# Substitutions in a minibinder against restriction endonuclease subunit S

The site on restriction endonuclease subunit S from Bacteroidota poses a problem of mixed chemistry. Its helices display leucine, isoleucine and valine next to hydroxyl groups and charged side chains, and a binder has to accommodate them all on one surface. Here a 69-residue minibinder approaches the site with two helices.

Target sequence: MSTIRHTLFTEIDKSNAETKRIKDILDYEQPTKYIVENTDYQNDISLIPVLTANKAFVLGYTSENYGIYDKGDCIIFDDFTMDLKYVNFPFKVKSSAIKILTSGSNVNIKYVFEYLSFLDLTSSDHKRHYISEVESMPMYIPEVKVQNSLSNLFTALDKKIKMETDYLYLLSTEKRCFLDNLFV

Starting binder sequence: DEARRQRLISELIAVLFRNLMKGAGEANETGDEDDFNAADRRFNDGVMGYLDATPDQIEAMVEAAFRLQ

Backbone model:
Amino acid sequence: MSTIRHTLFTEIDKSNAETKRIKDILDYEQPTKYIVENTDYQNDISLIPVLTANKAFVLGYTSENYGIYDKGDCIIFDDFTMDLKYVNFPFKVKSSAIKILTSGSNVNIKYVFEYLSFLDLTSSDHKRHYISEVESMPMYIPEVKVQNSLSNLFTALDKKIKMETDYLYLLSTEKRCFLDNLFV
Amino acid sequence: DEARRQRLISELIAVLFRNLMKGAGEANETGDEDDFNAADRRFNDGVMGYLDATPDQIEAMVEAAFRLQ
């Protein structure tokens, strides 16, 4: 995975693709309308997920039927930890620390997410210092059909990794059940 | 060895991606997307395909990609 990202973003740099600053290509939305009111989350996955940007990602589910973000693909961003997540489903958020980022029609938001992930922006440093540096950083923006092709490739890779991870989990669960039955 | 495999992977991805970018530029100039769609298919198939390939197989993929430039 890291070799693929490194090679691809190196080739974009060599191509003299147009550069734009991150602050010029992303729109920022305050999460206020989407913050969940009841923190007793449910386990029913048919309900609306409540998100963080950190490793947990989905804290649980809510039956609240209002204040749902349902405007398409976006990045959610934790202002404090600098953690990022790509989201392509409706959601509500845990708190005001979770910011929502979107892009215009000539900028693929999944491409931006993968570029930012490549830059390794996760940190425990002060958010003001990192946010200022990130916003001013140049990002190479190739033609939108190239961005879309990269987005599709990374989506296919994510699916392959998820399928292999799910398979390994199932195998370990079956082994644990077998061993438990043998020794019980 | 692993060093040769990593070098060949980088070369394969670079060639396939350059062909993709070239096809995108040509499609924008002509309005004909057939060459871009073919380069896109080769790019995706090549990147997904090398994950289980030997260094000799990757080298053959690189040679095939150069012939299409």

All structures, and all judgments of whether a substitution strengthens, weakens or maintains binding, are computed rather than measured. Each candidate is made from and compared with the reference, the best design so far, which is initially the starting binder.

## Phe17Asp and Gly25His

Both substitutions lie in the binder's first helix, where Phe17 nestles among target Leu8, Glu11, Ile12, Val146 and Leu150, and Gly25 grazes target Glu143. The pair is predicted to diminish binding sharply. No reliable bound arrangement emerges. Aspartate probably suffers from placing a negative charge among hydrocarbon side chains and beside a glutamate, although its effect cannot be separated from that of the histidine.

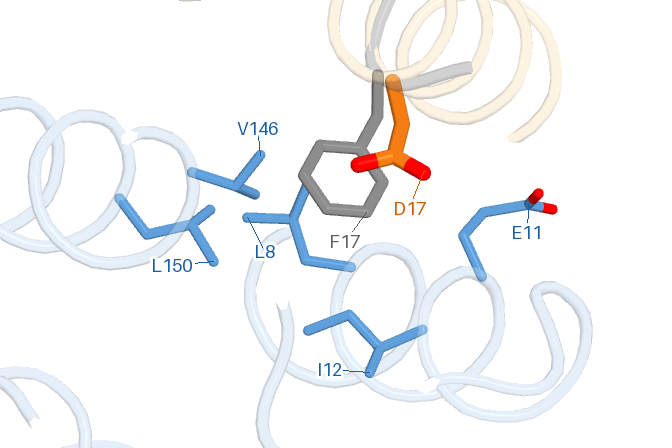
Phe17Asp is overlaid on the reference pose, with the old side chain in gray, the new one in orange, and target Leu8, Glu11, Ile12, Val146 and Leu150 in blue. Only one of the repeated predictions is pictured each time, with dashes for its possible hydrogen bonds; only those that persist from model to model count as bonds in the text.

## Phe43Arg

Arginine replaces Phe43 of the binder's second helix, whose ring rests against target Leu8, Leu150 and Leu153. This candidate scores far below the reference and cannot be placed on the target with confidence. The likely cause is that leucines offer a charged group nothing in exchange for the water it must shed.

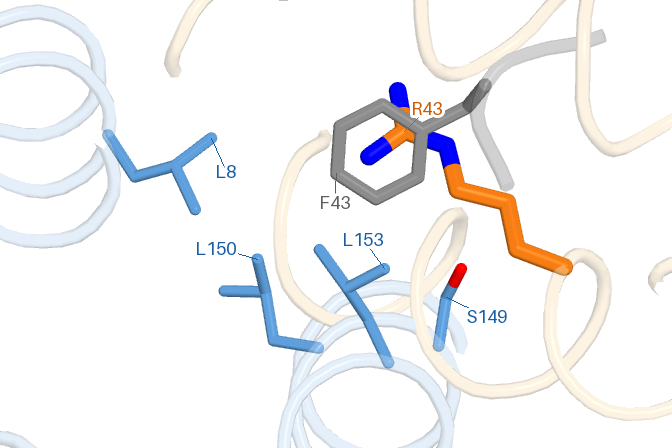
Phe43Arg is overlaid on the reference pose beside target Leu8, Ser149, Leu150 and Leu153.

## Asn28Tyr

Binder Asn28, in the first helix, hydrogen-bonds to target Glu143 and Lys145. With tyrosine in its place, the predicted effect is negative. The ring only brushes Glu143, and both bonds disappear. Binder Ala24 also leaves Lys145, while binder Met21 moves from target Ser15 to Val146. A short amide seems to fit these charged partners in a way that a hydroxyl on a long, rigid side chain does not.

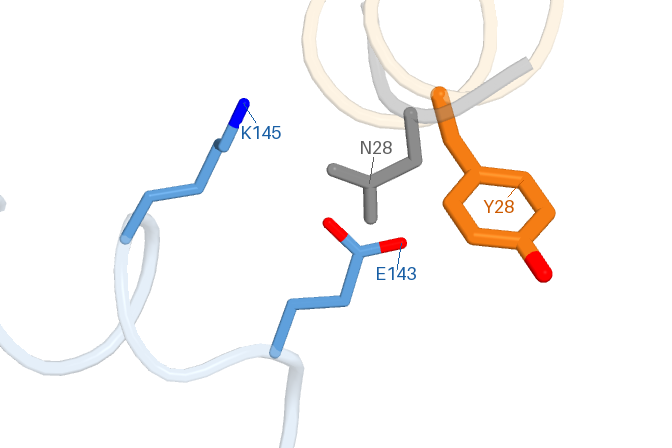
Asn28Tyr is shown with target Glu143 and Lys145.

## Met48His

This candidate puts histidine in place of binder Met48, a second-helix residue that lies along target Leu153, Ala156, Leu157 and Lys160. It is inferior by the score. His48 keeps only a marginal contact with Ala156, and losses elsewhere include the hydrogen bonds from binder Gln6 and Asn28 to target Thr3 and Lys145, respectively. A polar ring probably cannot follow this surface as flexible, nonpolar methionine does.

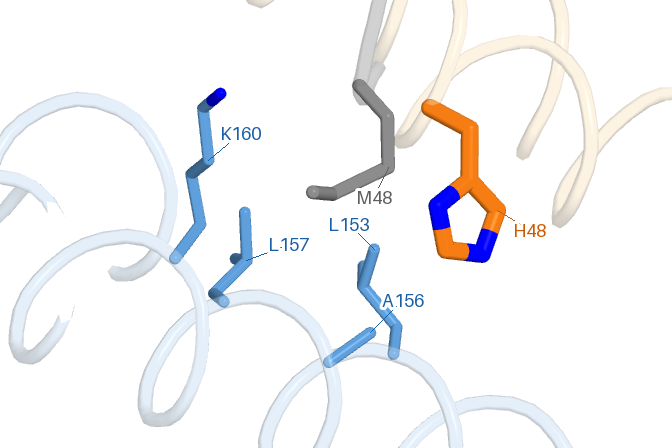
Met48His is shown with target Leu153, Ala156, Leu157 and Lys160.

## Met21Ile and Phe43Gln

Binder Met21, which touches target Ser15 from the first helix, becomes isoleucine, while binder Phe43, against the target's leucine cluster, becomes glutamine. Together they are predicted to be very harmful, and the model yields no dependable pose. An amide left without partners among leucines is a plausible cause, but a contribution from the isoleucine cannot be excluded.

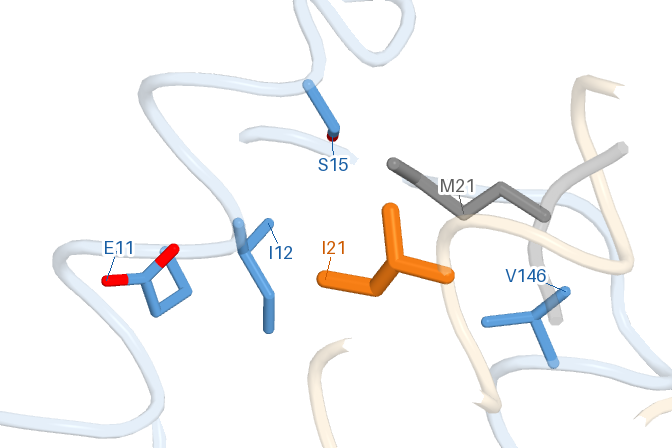
Met21Ile appears beside target Glu11, Ile12, Ser15 and Val146.

## Glu33Asp and Phe43Leu

Two side chains of the binder's second helix become smaller: Glu33, which forms a salt bridge with target Lys145, and Phe43, which covers target Leu8, Leu150 and Leu153. The candidate scores about level with the reference, which is retained. Asp33 preserves the salt bridge, whereas Leu43 reaches only Leu153. Among other adjustments, binder Phe36 gains target Val146 and binder Val47 gains target Leu157. Preserving the charge at one position and the nonpolar character at the other appears to be sufficient.

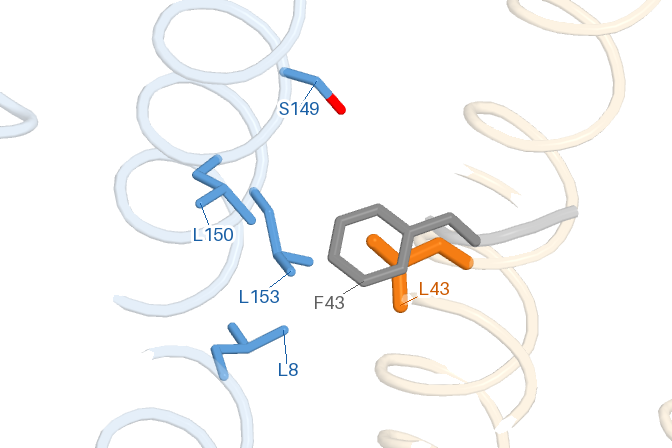
Phe43Leu appears beside target Leu8, Ser149, Leu150 and Leu153.

## Ile13Gln and Ala24Asn

Amide side chains replace two residues of the binder's first helix. Ile13 lies against target Ile4, Thr7 and Leu8, and Ala24 against target Lys145. The predicted effect is strongly negative, and the binder's placement becomes uncertain. Glutamine may be too long and polar for its largely nonpolar surroundings, or asparagine may crowd the lysine. This candidate does not distinguish the two.

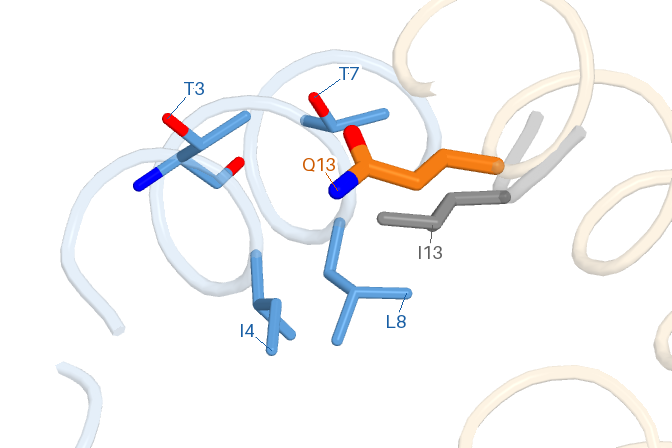
Ile13Gln is overlaid on the reference pose near target Thr3, Ile4, Thr7 and Leu8.

## Leu20Ile

Binder Leu20, which meets target Ser149 from the first helix, is exchanged for its isomer. The substitution is predicted to diminish binding. Ile20 contacts target Val146 instead, and binder Phe43 loses target Leu150. Since size and polarity hardly change, branching closer to the backbone probably disturbs the local fit.

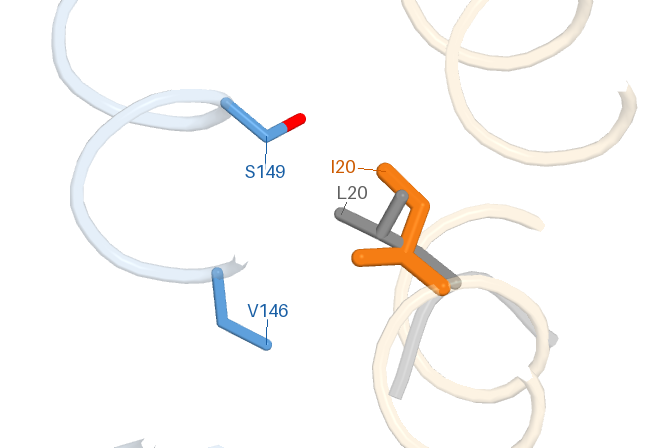
Leu20Ile is shown with target Val146 and Ser149.

## Phe17Val and Ala24Arg

Valine replaces binder Phe17, which spans the target from Leu8, Glu11 and Ile12 to Val146 and Leu150, and arginine replaces binder Ala24 beside target Lys145. The candidate scores below the reference. Val17 keeps the first group of partners but not Val146 or Leu150, and Arg24 finds no lasting contact. Valine seems suitably nonpolar but too short to bridge the target helices, and arginine may also be repelled by the lysine.

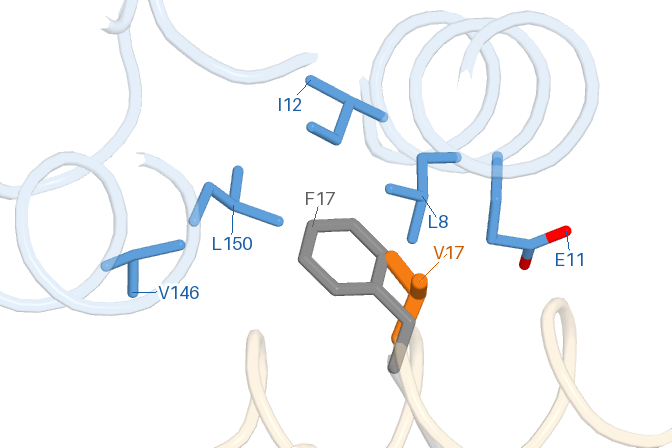
Phe17Val is shown among target Leu8, Glu11, Ile12, Val146 and Leu150.

## Asn44Gln

Binder Asn44, in the second helix, only skims target Ser149 and Leu153. Lengthening it to glutamine is predicted to boost binding greatly. Gln44 hydrogen-bonds to the backbone of both residues and to the Ser149 side chain, and it also rests against Leu153. The extra methylene apparently brings the same amide chemistry within reach of its partners. This candidate becomes the reference, and Gln44 is carried forward.

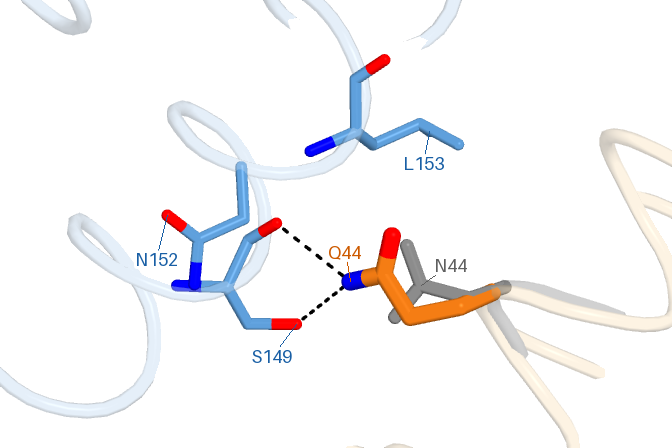
Asn44Gln is shown with target Ser149, Asn152 and Leu153.

## Met48Arg

Arginine replaces binder Met48, which still lies across target Leu153, Ala156, Leu157 and Lys160. The change is predicted to be harmful. Arg48 makes only glancing contact with Ala156 and Leu157, and target Ile4 exchanges binder Ile13 and Tyr50 for Leu51. As with histidine, a polar group seems poorly suited to this patch, and the positive charge of Lys160 may add repulsion.

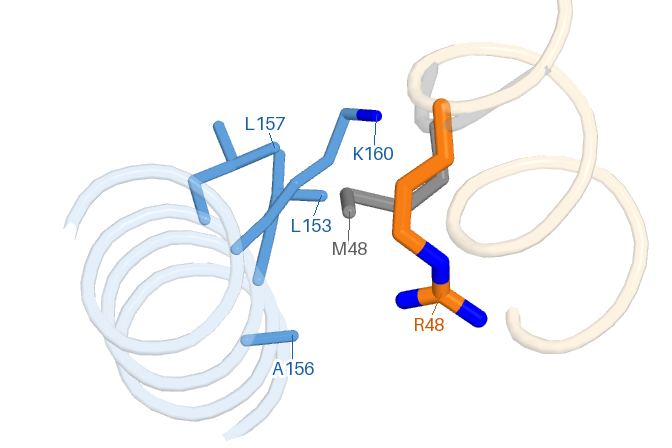
Met48Arg appears beside target Leu153, Ala156, Leu157 and Lys160.

## Ile13Thr and Asp35Val

Binder Ile13, in contact with target Ile4, Thr7 and Leu8, becomes threonine, and binder Asp35, a second-helix residue with no stable target partner, becomes valine. By the score, the pair is superior to the reference. Thr13 keeps Thr7 and Leu8 but releases Ile4, and Val35 likewise has no stable partner. Binder Ser10 gains a hydrogen bond to Thr7, while binder Phe36 and Leu51 gain target Val146 and Leu157, respectively.

Unlike glutamine, threonine retains the branched shape of isoleucine, and its smaller size may let the helix settle. The contacts do not explain any effect of Val35, and neither substitution can be credited alone. Both pass into the new reference.

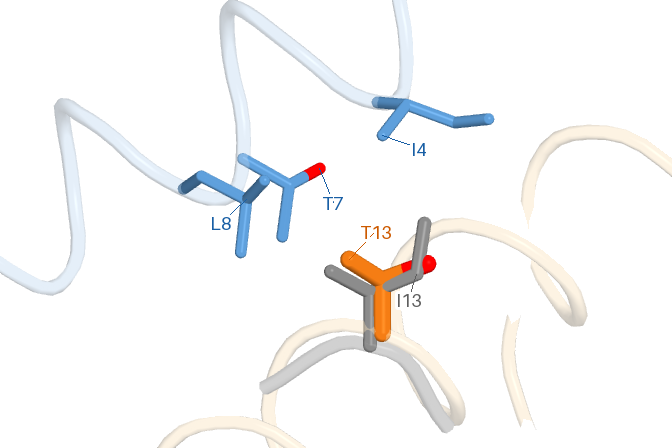
Ile13Thr is shown with target Ile4, Thr7 and Leu8.

## Phe36Ala and Met48Tyr

The binder's second helix loses one ring and gains another. Phe36 covers target Lys145 and Val146, and Met48 covers target Leu153, Ala156, Leu157 and Lys160. The result is far inferior by the score. Ala36 retains only Lys145, Tyr48 loses both leucines, and binder Asn28 and Gln44 each give up a hydrogen bond. Both positions shed nonpolar contact, alanine probably through its small size and tyrosine through its rigid shape, so either may be responsible.

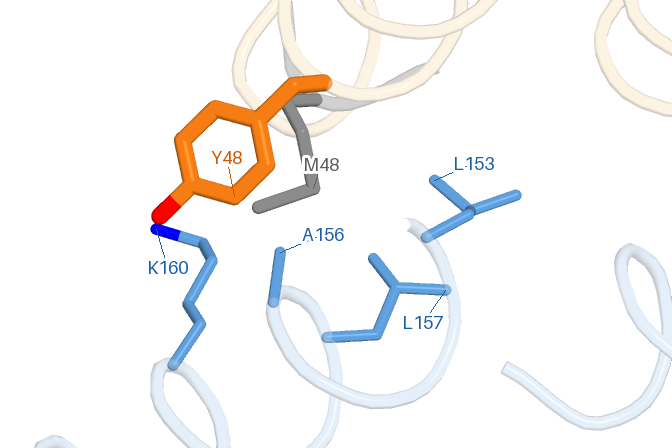
Met48Tyr is shown with target Leu153, Ala156, Leu157 and Lys160.

## Phe43Ser

Serine takes the place of the binder ring that contacts target Leu8, Leu150 and Leu153. This substitution is predicted to diminish binding severely. Ser43 has no persistent contact and the binder shifts, separating its Phe17 from target Val146 and breaking some of the hydrogen bonds of its Gln44. A small polar residue probably leaves the leucines uncovered and the neighboring contacts unsupported.

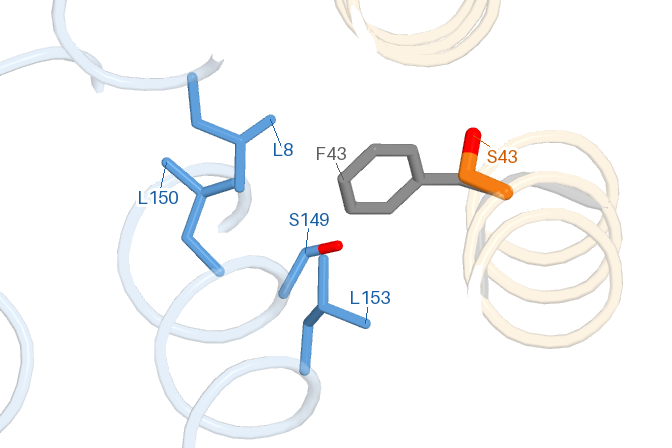
Phe43Ser appears beside target Leu8, Ser149, Leu150 and Leu153.

## Phe43Leu

Leucine, now as a lone substitution, replaces binder Phe43 against the same target leucines. It is predicted to be harmless but brings no clear gain, so the reference keeps phenylalanine. Leu43 touches only target Leu153, binder Phe17 loses target Val146, and binder Gln44 loses its bond to the Leu153 backbone. These losses alone would suggest a penalty. Set beside arginine, glutamine and serine, the result implies that nonpolar bulk matters more here than aromaticity.

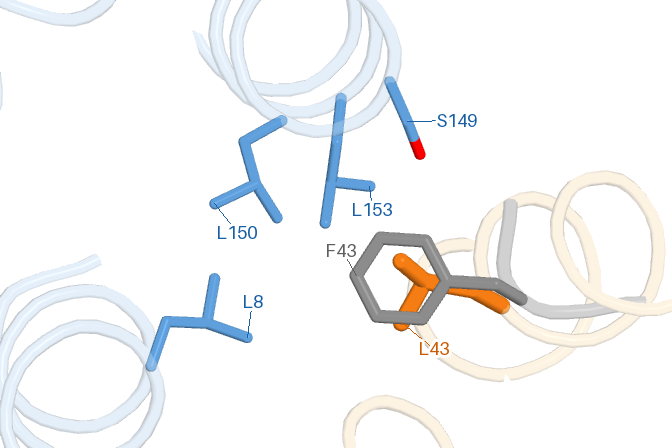
Phe43Leu is shown with target Leu8, Ser149, Leu150 and Leu153.

## The design with Ile13Thr, Asp35Val and Asn44Gln

The highest-ranked design combines these three substitutions and scores far above the starting binder.

Final binder sequence: DEARRQRLISELTAVLFRNLMKGAGEANETGDEDVFNAADRRFQDGVMGYLDATPDQIEAMVEAAFRLQ

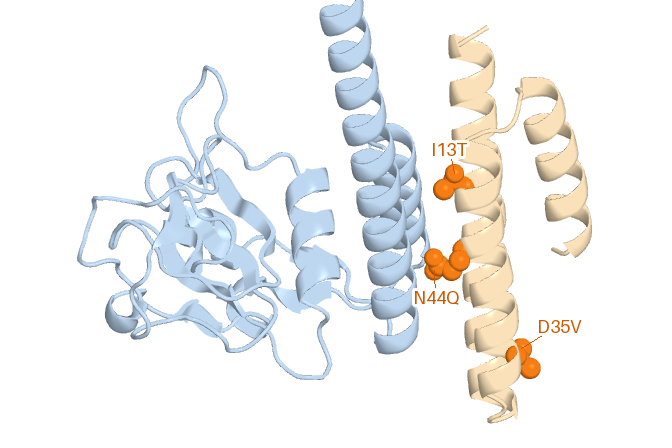
The whole complex is shown with the target in pale blue, the binder in pale orange, and the side chains that differ from the start as orange spheres.

The predictions favor a nonpolar core that bridges the target's helices. At binder position 17, phenylalanine reaches from target Leu8 and Ile12 across to Val146 and Leu150. Binder position 43 needs a sizeable hydrophobic residue, either phenylalanine or leucine. Methionine is preferred at binder position 48, along target Leu153 and Leu157, and leucine is preferred to isoleucine at position 20.

Around this core, the predictions favor polar groups of matching length, above all binder Gln44 against target Ser149 and Leu153, and also binder Asn28 against target Glu143 and Lys145. Either acidic residue at binder position 33 pairs with that lysine. Binder Thr13 and Val35 are supported only as a pair. The changes to avoid are charged or polar side chains at core positions 17, 43 and 48, a bulky ring at position 28 and, on the evidence of paired substitutions only, small replacements for binder Phe17 or Phe36.